# Designing a nanobody against YoeB

Our target is YoeB, a bacterial endoribonuclease: MKNKHFTENGWKDYLFQKQNDREILKKINLLIADICENGTTGIGKPEPLTGRMEGCWSRRINDKDRLVYCMDDDNIYILSCRFHDD

Our starting binder is this nanobody: EVQLQESGGGLVQAGGSLRLSCAASGSLSGVINMGWYRQAPGKQREVVAVILVGGSPKYVDSVKGRFTISRDNAKNTVYLQMNSLKPEDTAVYYCNVDFVDEDGTEEWGKGTLVTVSS

Backbone model:
Amino acid sequence: MKNKHFTENGWKDYLFQKQNDREILKKINLLIADICENGTTGIGKPEPLTGRMEGCWSRRINDKDRLVYCMDDDNIYILSCRFHDD
Amino acid sequence: EVQLQESGGGLVQAGGSLRLSCAASGSLSGVINMGWYRQAPGKQREVVAVILVGGSPKYVDSVKGRFTISRDNAKNTVYLQMNSLKPEDTAVYYCNVDFVDEDGTEEWGKGTLVTVSS
């Protein structure tokens, strides 16, 4: 099983959902577990990202929110799990 | 079926330290995170610290540098070391786990009271 890391933004997103929305948190947890098992295939319509985010992937949480992550051989990095206006 | 039991709460002066323990009975198979919440009188229960299984600990800003969450897998126990305590840390502290399942199962302890006097 890969080690899991939050970036600062990924953690703030996860904390927000854990505090405020159990249904969204449930989906995030299912996606994280699926990423640990399957990497870039699986549930939530995995899609590779481009541009600045090349090498990272997304999974759908709901119509609005995405889980954004990247991986190396032994690690998963959770960059975002909540919609953000850039 | 998992049951969680907290211990280590009590009365402490500001600047002091306490160590909370949360012992789990039963299987933690399928748990994705473990953590601590707290609820001050008249306020909503809030997250304090969380650790993902296979991950590093994370904290809310108000406790960073003062609190440390840790695990002892052999004892099936989660700890919260609380240093440099402030009166605003006064709350009932709850241990919590989330499972990965279709129902989004979570389990809570009964809570342990921490009172920080000025």
């Amino acid at each position: 099983m890969k080690n899991k890391h939050f970036t600062e933004n990924g953690w703030k997103d996860y904390l927000f959902q854990k505090q405020n929305d159990r249904e969204i948190l449930k989906k995030i947890n299912l996606l994280i577990a699926d990423i640990c098992e399957n990497g870039t295939t699986g549930i939530g319509k995995p899609e590779p990202l481009t541009g600045r985010m090349e090498g990272c992937w997304s999974r759908r949480i709901n119509d609005k929110d995405r889980l954004v992550y990247c991986m190396d051989d032994d690690n998963i990095y959770i960059l975002s799990c909540r919609f953000h206006d850039d | 079926e998992v049951q969680l039991q907290e211990s280590g709460g009590g009365l402490v002066q500001a600047g002091g330290s306490l160590r909370l323990s949360c012992a789990a009975s039963g299987s933690l198979s399928g748990v994705i995170n473990m953590g601590w919440y707290r609820q001050a009188p008249g306020k909503q229960r809030e997250v304090v610290a969380v650790i993902l299984v296979g991950g590093s600990p994370k904290y809310v800003d108000s406790v960073k540098g003062r609190f440390t969450i840790s695990r002892d897998n052999a004892k099936n126990t989660v700890y919260l070391q609380m240093n440099s305590l402030k009166p605003e840390d006064t709350a009932v502290y709850y241990c919590n786990v989330d499972f990965v399942d279709e129902d989004g199962t979570e389990e809570w302890g009964k809570g342990t009271l921490v009172t920080v006097s000025s």

The site combines the target's N-terminal end and first strand (M1 to F6) with a helical surface carrying the aromatic W11 and Y14, the basic K18, R22 and K26, and a stretch from N29 to A33. Residues are numbered sequentially along each chain, without an antibody numbering scheme.

All the structures and binding effects we discuss come from prediction, and none from the bench. Each variant is built on, and compared with, the best design so far, which we call the template.

## 1. V53S and E102D

With V53S in CDR2 and E102D in CDR3, predicted binding goes up. Both positions hydrogen-bond through the backbone, 53 to the target's K4 and 102 to its K26, and both bonds survive. The contacts therefore don't explain the gain. We carry both edits forward.

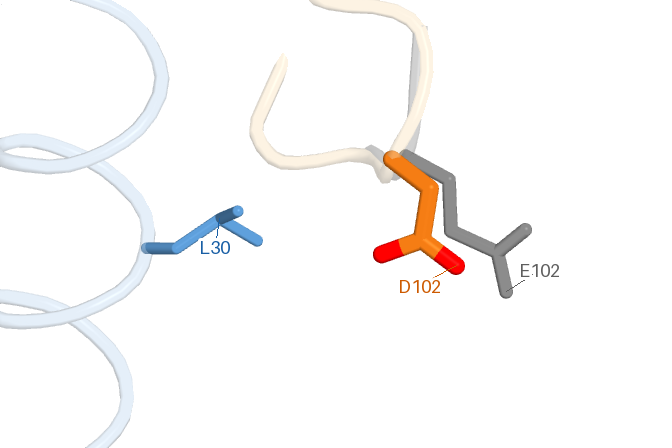
E102D near the target's L30, with the old side chain in gray, the new one in orange and target residues in blue. Here and below, any dashes link polar atoms that lie close in one sampled model; the text counts only contacts that most of the models share.

## 2. K58R

We modify CDR2 through K58R, and the modelled affinity holds roughly steady. The lysine lies against the target's F6 and W11. Arginine does too, adding a hydrogen bond to the F6 backbone and a salt bridge to E8. Extra polar contacts need not pay off, perhaps because these groups are already well served by water. The template keeps its lysine.

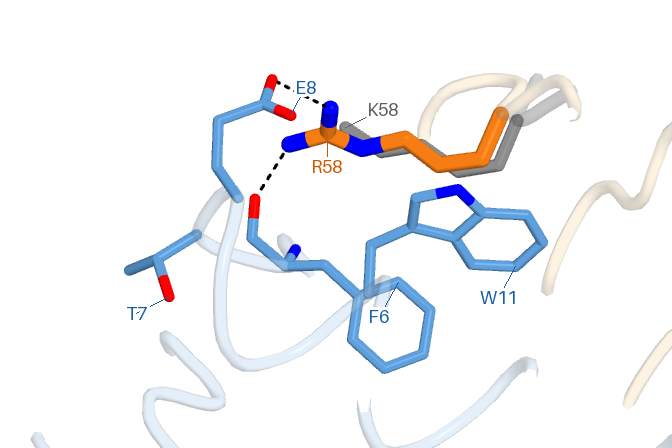
K58R beside the target's F6, T7, E8 and W11.

## 3. K58V, D98T and E106W

With K58V in CDR2 and D98T and E106W in CDR3, the binder is predicted to bind far less tightly. It has no reliable placement, so we can only ask what was removed. K58 covered the target's F6 and W11, D98 formed salt bridges with K18 and R22, and E106 paired with R22. Taking two acids away from a basic patch is a plausible cause, though we cannot separate the edits.

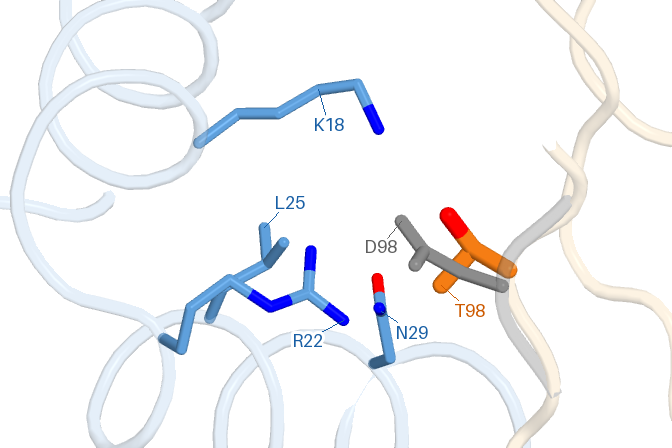
D98T, laid onto the earlier design's pose, near the target's K18, R22, L25 and N29.

## 4. D98P, D103F and G104P

With D98P, D103F and G104P, all in CDR3, the computed affinity falls steeply. Again, no dependable pose emerges. D103 only grazed the target's K26, and G104 its R22 and K26, but D98 supplied salt bridges that proline cannot make. Two prolines may also distort the loop. The template stands.

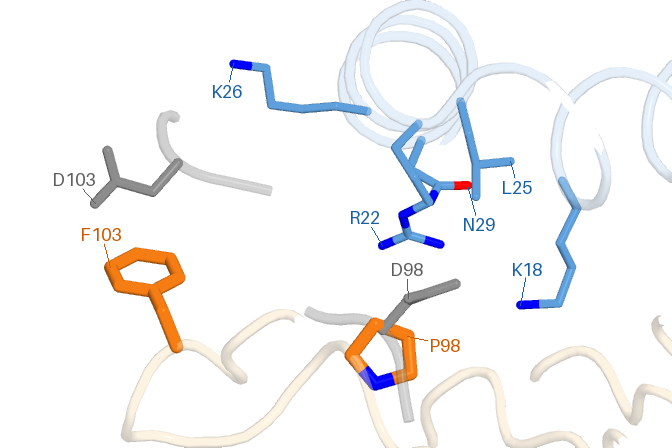
D98P and D103F, laid onto the earlier design's pose, near the target's K18, R22, K26 and N29.

## 5. L52F

After L52F in CDR2, the binder is expected to hold on more tightly than the template does. Leucine touched the target's K4 and F6, while phenylalanine settles among F6, W11 and Y14. An aromatic ring seems to suit this aromatic cluster, enough to outweigh a lost hydrogen bond between the binder's Y37 and the target's K18. F52 joins the template.

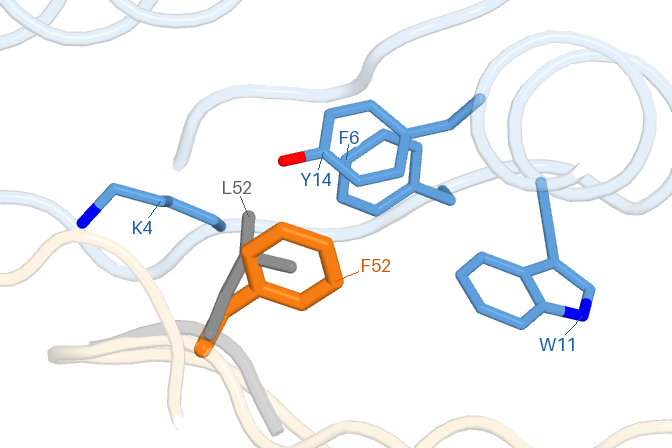
L52F among the target's K4, F6, W11 and Y14.

## 6. V50S, G54P and D102E

When we combine V50S and G54P in CDR2 with D102E in CDR3, predicted binding goes up. V50 rested against the target's W11 and K18, whereas serine hydrogen-bonds to W11. P54 keeps glycine's backbone pairing with K4, adds further hydrogen bonding there and leans on M1. Position 102 returns to glutamate with its bond to K26 intact.

Nearby, the binder's N33 trades hydrogen bonds to Y14 and K18 for packing against Y14, and F52 picks up K4. This variant cannot apportion the credit, and all three edits go forward.

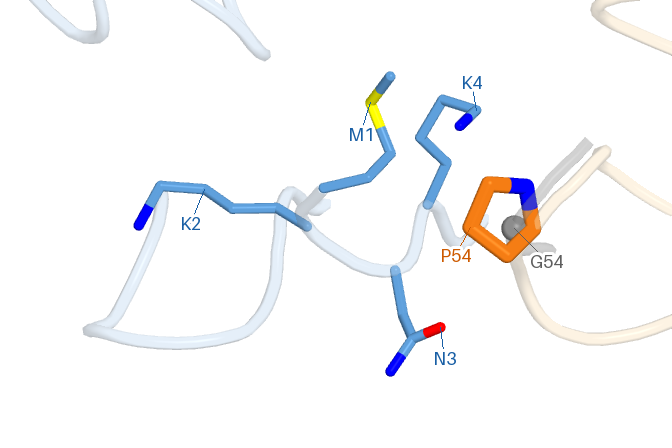
G54P beside the target's M1, K2, N3 and K4.

## 7. I32V and K58R

We modify the binder through I32V in CDR1 and K58R in CDR2, and its modelled affinity falls. The binder's I32 reached the target's K4, N29 and I32, but the shorter valine reaches only N29. In this template K58 already bridges to E8. Arginine keeps that bridge and adds contact with T7, while the framework's K64 loses its own bridge to E8. Since K58R was neutral earlier, I32V is the likelier cause, although the background has changed. Neither edit is kept.

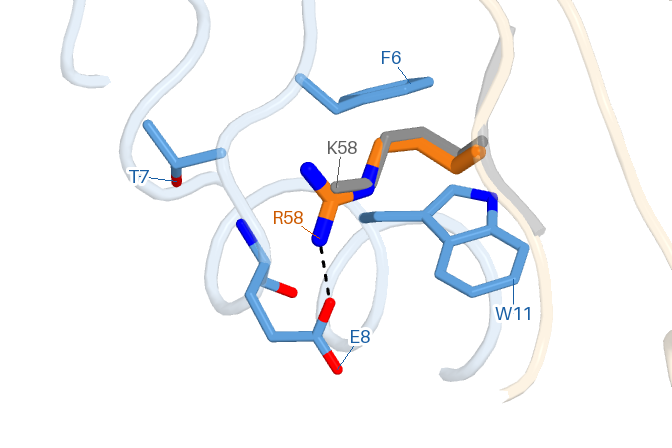
K58R with the target's F6, T7, E8 and W11.

## 8. D98S

With D98S in CDR3, the binder is predicted to bind far less tightly. Aspartate formed salt bridges with the target's K18 and R22, and serine manages only a hydrogen bond to K18. The binder's N33, K58 and E106 lose packing too. Here we have position 98 on its own, and the inference is that its negative charge anchors the interface. That also fits variants 3 and 4, so D98 stays.

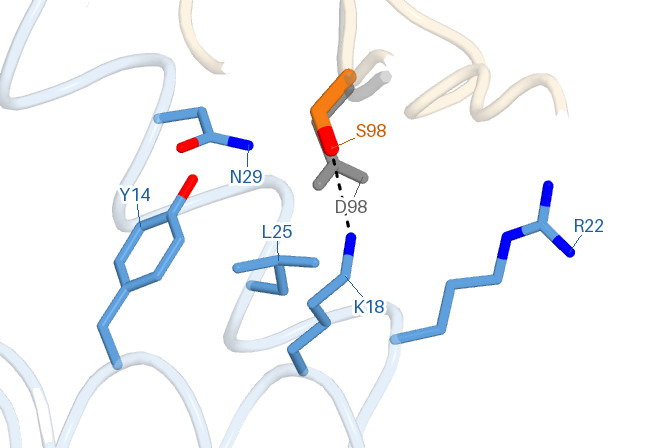
D98S near the target's Y14, K18, R22, L25 and N29.

## 9. I32V and S53V

With I32V in CDR1 and S53V in CDR2, the computed affinity drops sharply. V32 again loses touch with the target's K4 and I32. Position 53 keeps its backbone bond to K4, so the contacts show no cost for valine there. Still, this fall exceeds that of variant 7, hinting that serine contributes something, perhaps to the loop's shape. We keep the template.

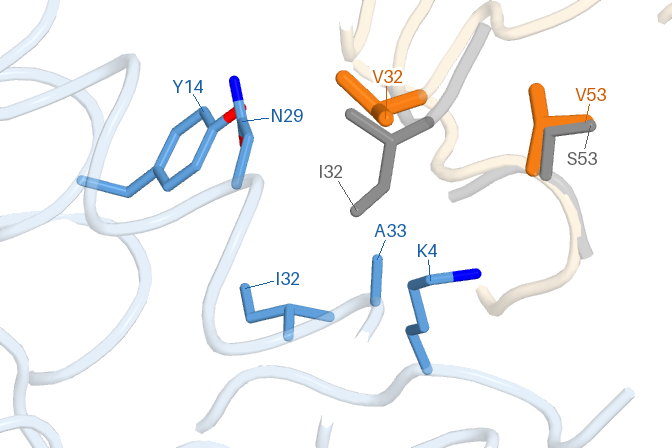
I32V and S53V near the target's K4, Y14, N29, I32 and A33.

## 10. S53V, P54G and K58Q

After S53V, P54G and K58Q, all in CDR2, the binder is expected to hold on much more loosely than the template does. V53 retains its backbone bond, but G54 gives up the target's M1 and some hydrogen bonding to K4. Q58 touches only W11, losing F6 and the salt bridge to E8.

The binder's acidic D61 now sits close to E8, a likely repulsion, and F52 shifts from K4 and H5 toward Y14. The damage may well be shared, and none of these edits is kept.

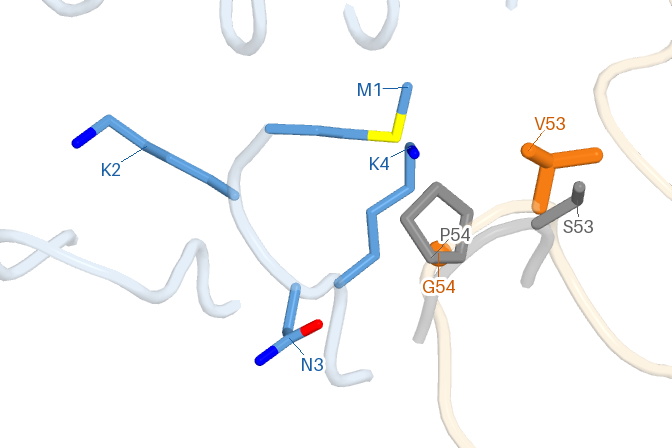
P54G and S53V beside the target's M1, K2, N3 and K4.

## 11. Y59N and G104H

With Y59N in CDR2 and G104H in CDR3, predicted binding goes down a long way. Position 59 only brushes the target's W11, before and after. G104 made a backbone hydrogen bond to R22, while histidine finds no lasting contact. Glycine may permit a backbone shape that other residues resist.

Elsewhere, the binder's S50 loses its bond to W11 and F52 leaves H5. New contacts, from T105 to K26 and a hydrogen bond from N33 to Y14, evidently don't compensate. The template is unchanged.

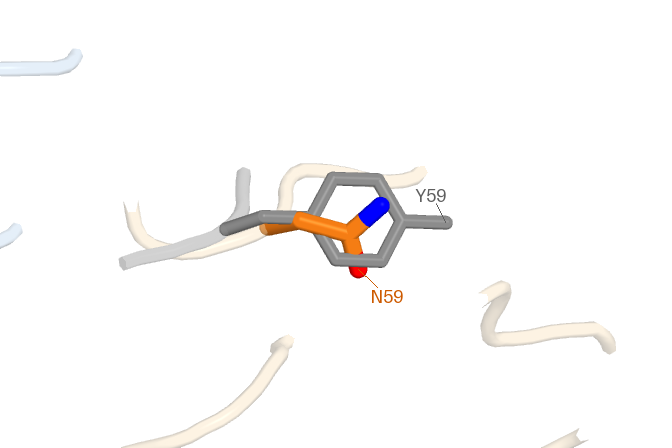
Y59N, with the old binder laid onto the new pose and no target residue close enough to draw.

## 12. I32T and P54F

We modify the binder through I32T in CDR1 and P54F in CDR2, and its modelled affinity falls sharply. Threonine, like valine, keeps only the target's N29. F54 still touches M1 and pairs with the K4 backbone, but lacks proline's additional bonding to K4. The binder's V100 also slips off A33, and K58 packs less against E8. Either edit could be responsible, and we keep neither.

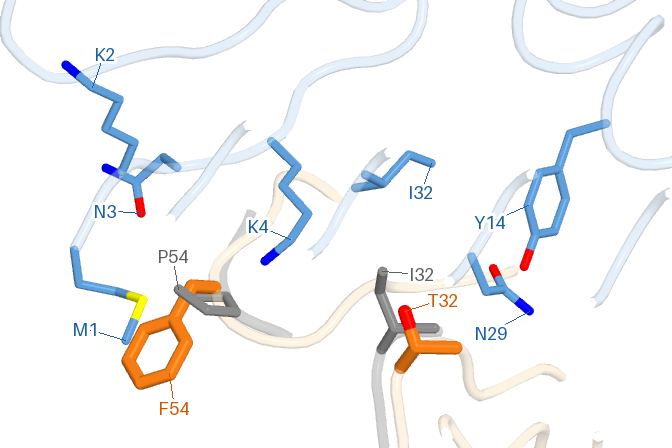
P54F and I32T near the target's M1, K4, Y14, N29 and I32.

## 13. S50I, F52L and E106D

With S50I and F52L in CDR2 and E106D in CDR3, the binder is predicted to bind much less tightly. I50 replaces the hydrogen bond to the target's W11 with nonpolar contact to W11 and K18. L52 keeps K4 and F6 but loses H5 and I32. The shorter D106 bridges to R22 and no longer to K18.

The binder's N33, Y37 and Y59 regain hydrogen bonds from the starting design, without rescuing it. F52L reverses the gain of variant 5 and probably accounts for part of the loss. The template stands.

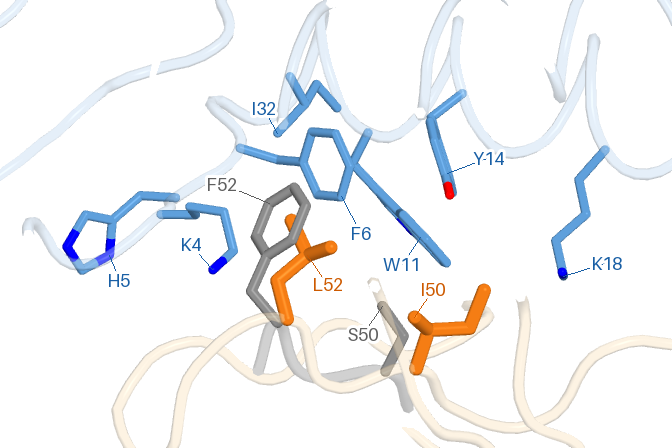
F52L and S50I among the target's K4, H5, F6, W11, Y14, K18 and I32.

## 14. F52W

With F52W in CDR2, the computed affinity stays about where it was. Tryptophan keeps the target's K4 and F6, exchanging H5 and I32 for W11 and Y14. Its neighbours adjust: P54 gains N3 but loses some bonding to K4, and K58 comes away from F6. The site appears to accept either ring, with no reward for the larger one. We stay with phenylalanine.

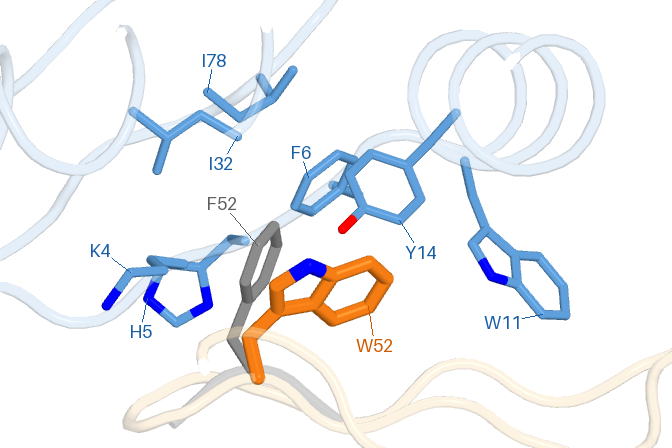
F52W among the target's K4, H5, F6, W11, Y14, I32 and I78.

## 15. P54G

After P54G in CDR2, the binder is expected to hold on more loosely than the template does. Glycine preserves the backbone pairing with the target's K4 but loses M1 and the additional bond to K4, and K58 packs less against E8. This isolates one edit from variant 6. Proline plausibly helps by holding the loop in shape, which would also fit the phenylalanine result in variant 12. P54 stays.

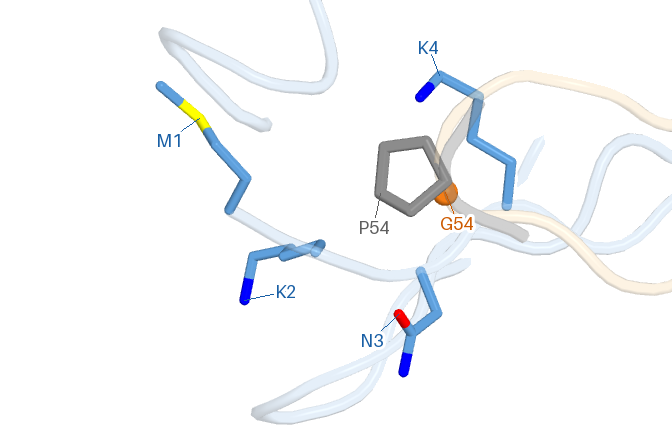
P54G beside the target's M1, K2, N3 and K4.

## 16. S53D and G104S

With S53D in CDR2 and G104S in CDR3, predicted binding goes down. D53 makes the same backbone bond to the target's K4, with no new salt bridge. S104, like histidine before it, loses the bond to R22. The binder's D98 also loses its R22 bridge, while gaining a hydrogen bond to Y14. That points to a disturbed CDR3, though we cannot clear S53D. Both edits are set aside.

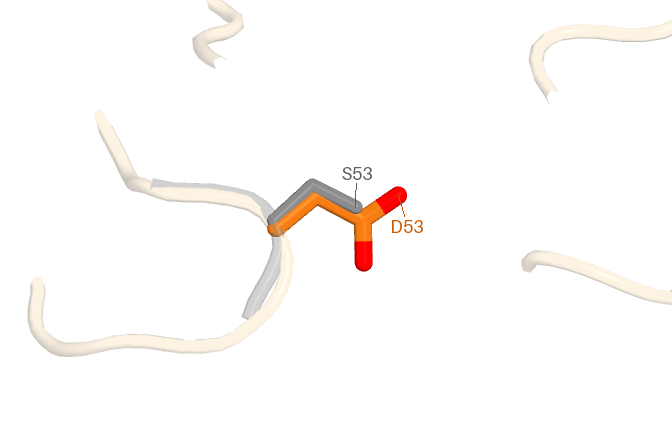
S53D, with no target residue close enough to draw.

## 17. S50R

We modify CDR2 through S50R, and the modelled affinity falls steeply. Serine hydrogen-bonded to the target's W11, but with arginine the binder cannot be placed with any confidence. A long, positive side chain probably crowds this spot and may repel the nearby K18. The template keeps serine.

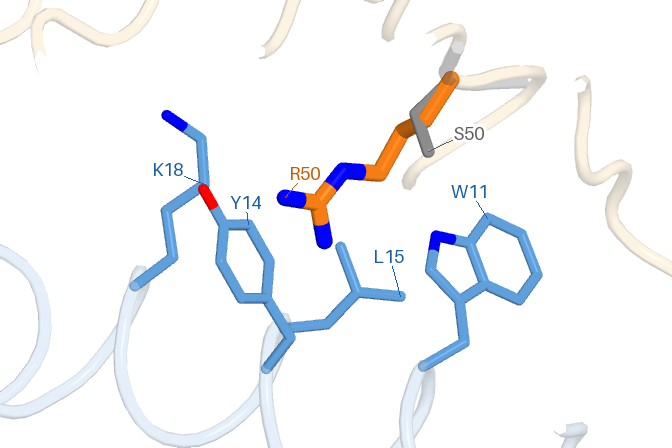
S50R, laid onto the earlier design's pose, near the target's W11, Y14, L15 and K18.

## The design we arrive at

The best design overall is variant 6: EVQLQESGGGLVQAGGSLRLSCAASGSLSGVINMGWYRQAPGKQREVVASIFSPGSPKYVDSVKGRFTISRDNAKNTVYLQMNSLKPEDTAVYYCNVDFVDEDGTEEWGKGTLVTVSS

It differs from the start by V50S, L52F, V53S and G54P, all in CDR2. Its interface is confidently modelled, and it is predicted to bind far better than the starting nanobody.

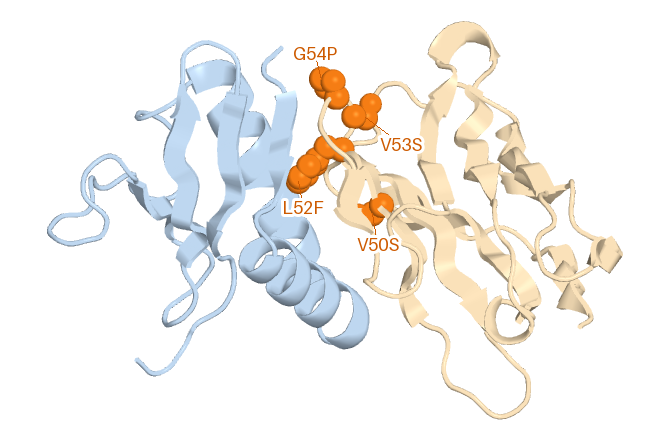
The whole final complex, with the target in pale blue, the binder in pale orange and side chains that differ from the start as orange spheres.

## What this target wants

The predictions favor negative charge facing the target's K18 and R22. The clearest case is the binder's D98, supported by E106. They also favor an aromatic ring at position 52 against F6, either phenylalanine or tryptophan, and proline at 54 beside M1 and K4. Each of these three preferences, at 98, 52 and 54, rests on a single edit.

Combined edits give weaker evidence for isoleucine at 32 to reach the target's K4 and I32, serine at 53, and glycine at 104 for the backbone bond to R22. Position 58 seems to want lysine or arginine, spanning F6, E8 and W11. Position 50 seems best kept small, with serine bonding to W11.

What the predictions discourage is removing the charge at 98, putting arginine at 50, shortening 32, or replacing P54 or G104. And as K58R shows us, additional contacts do not by themselves mean tighter predicted binding.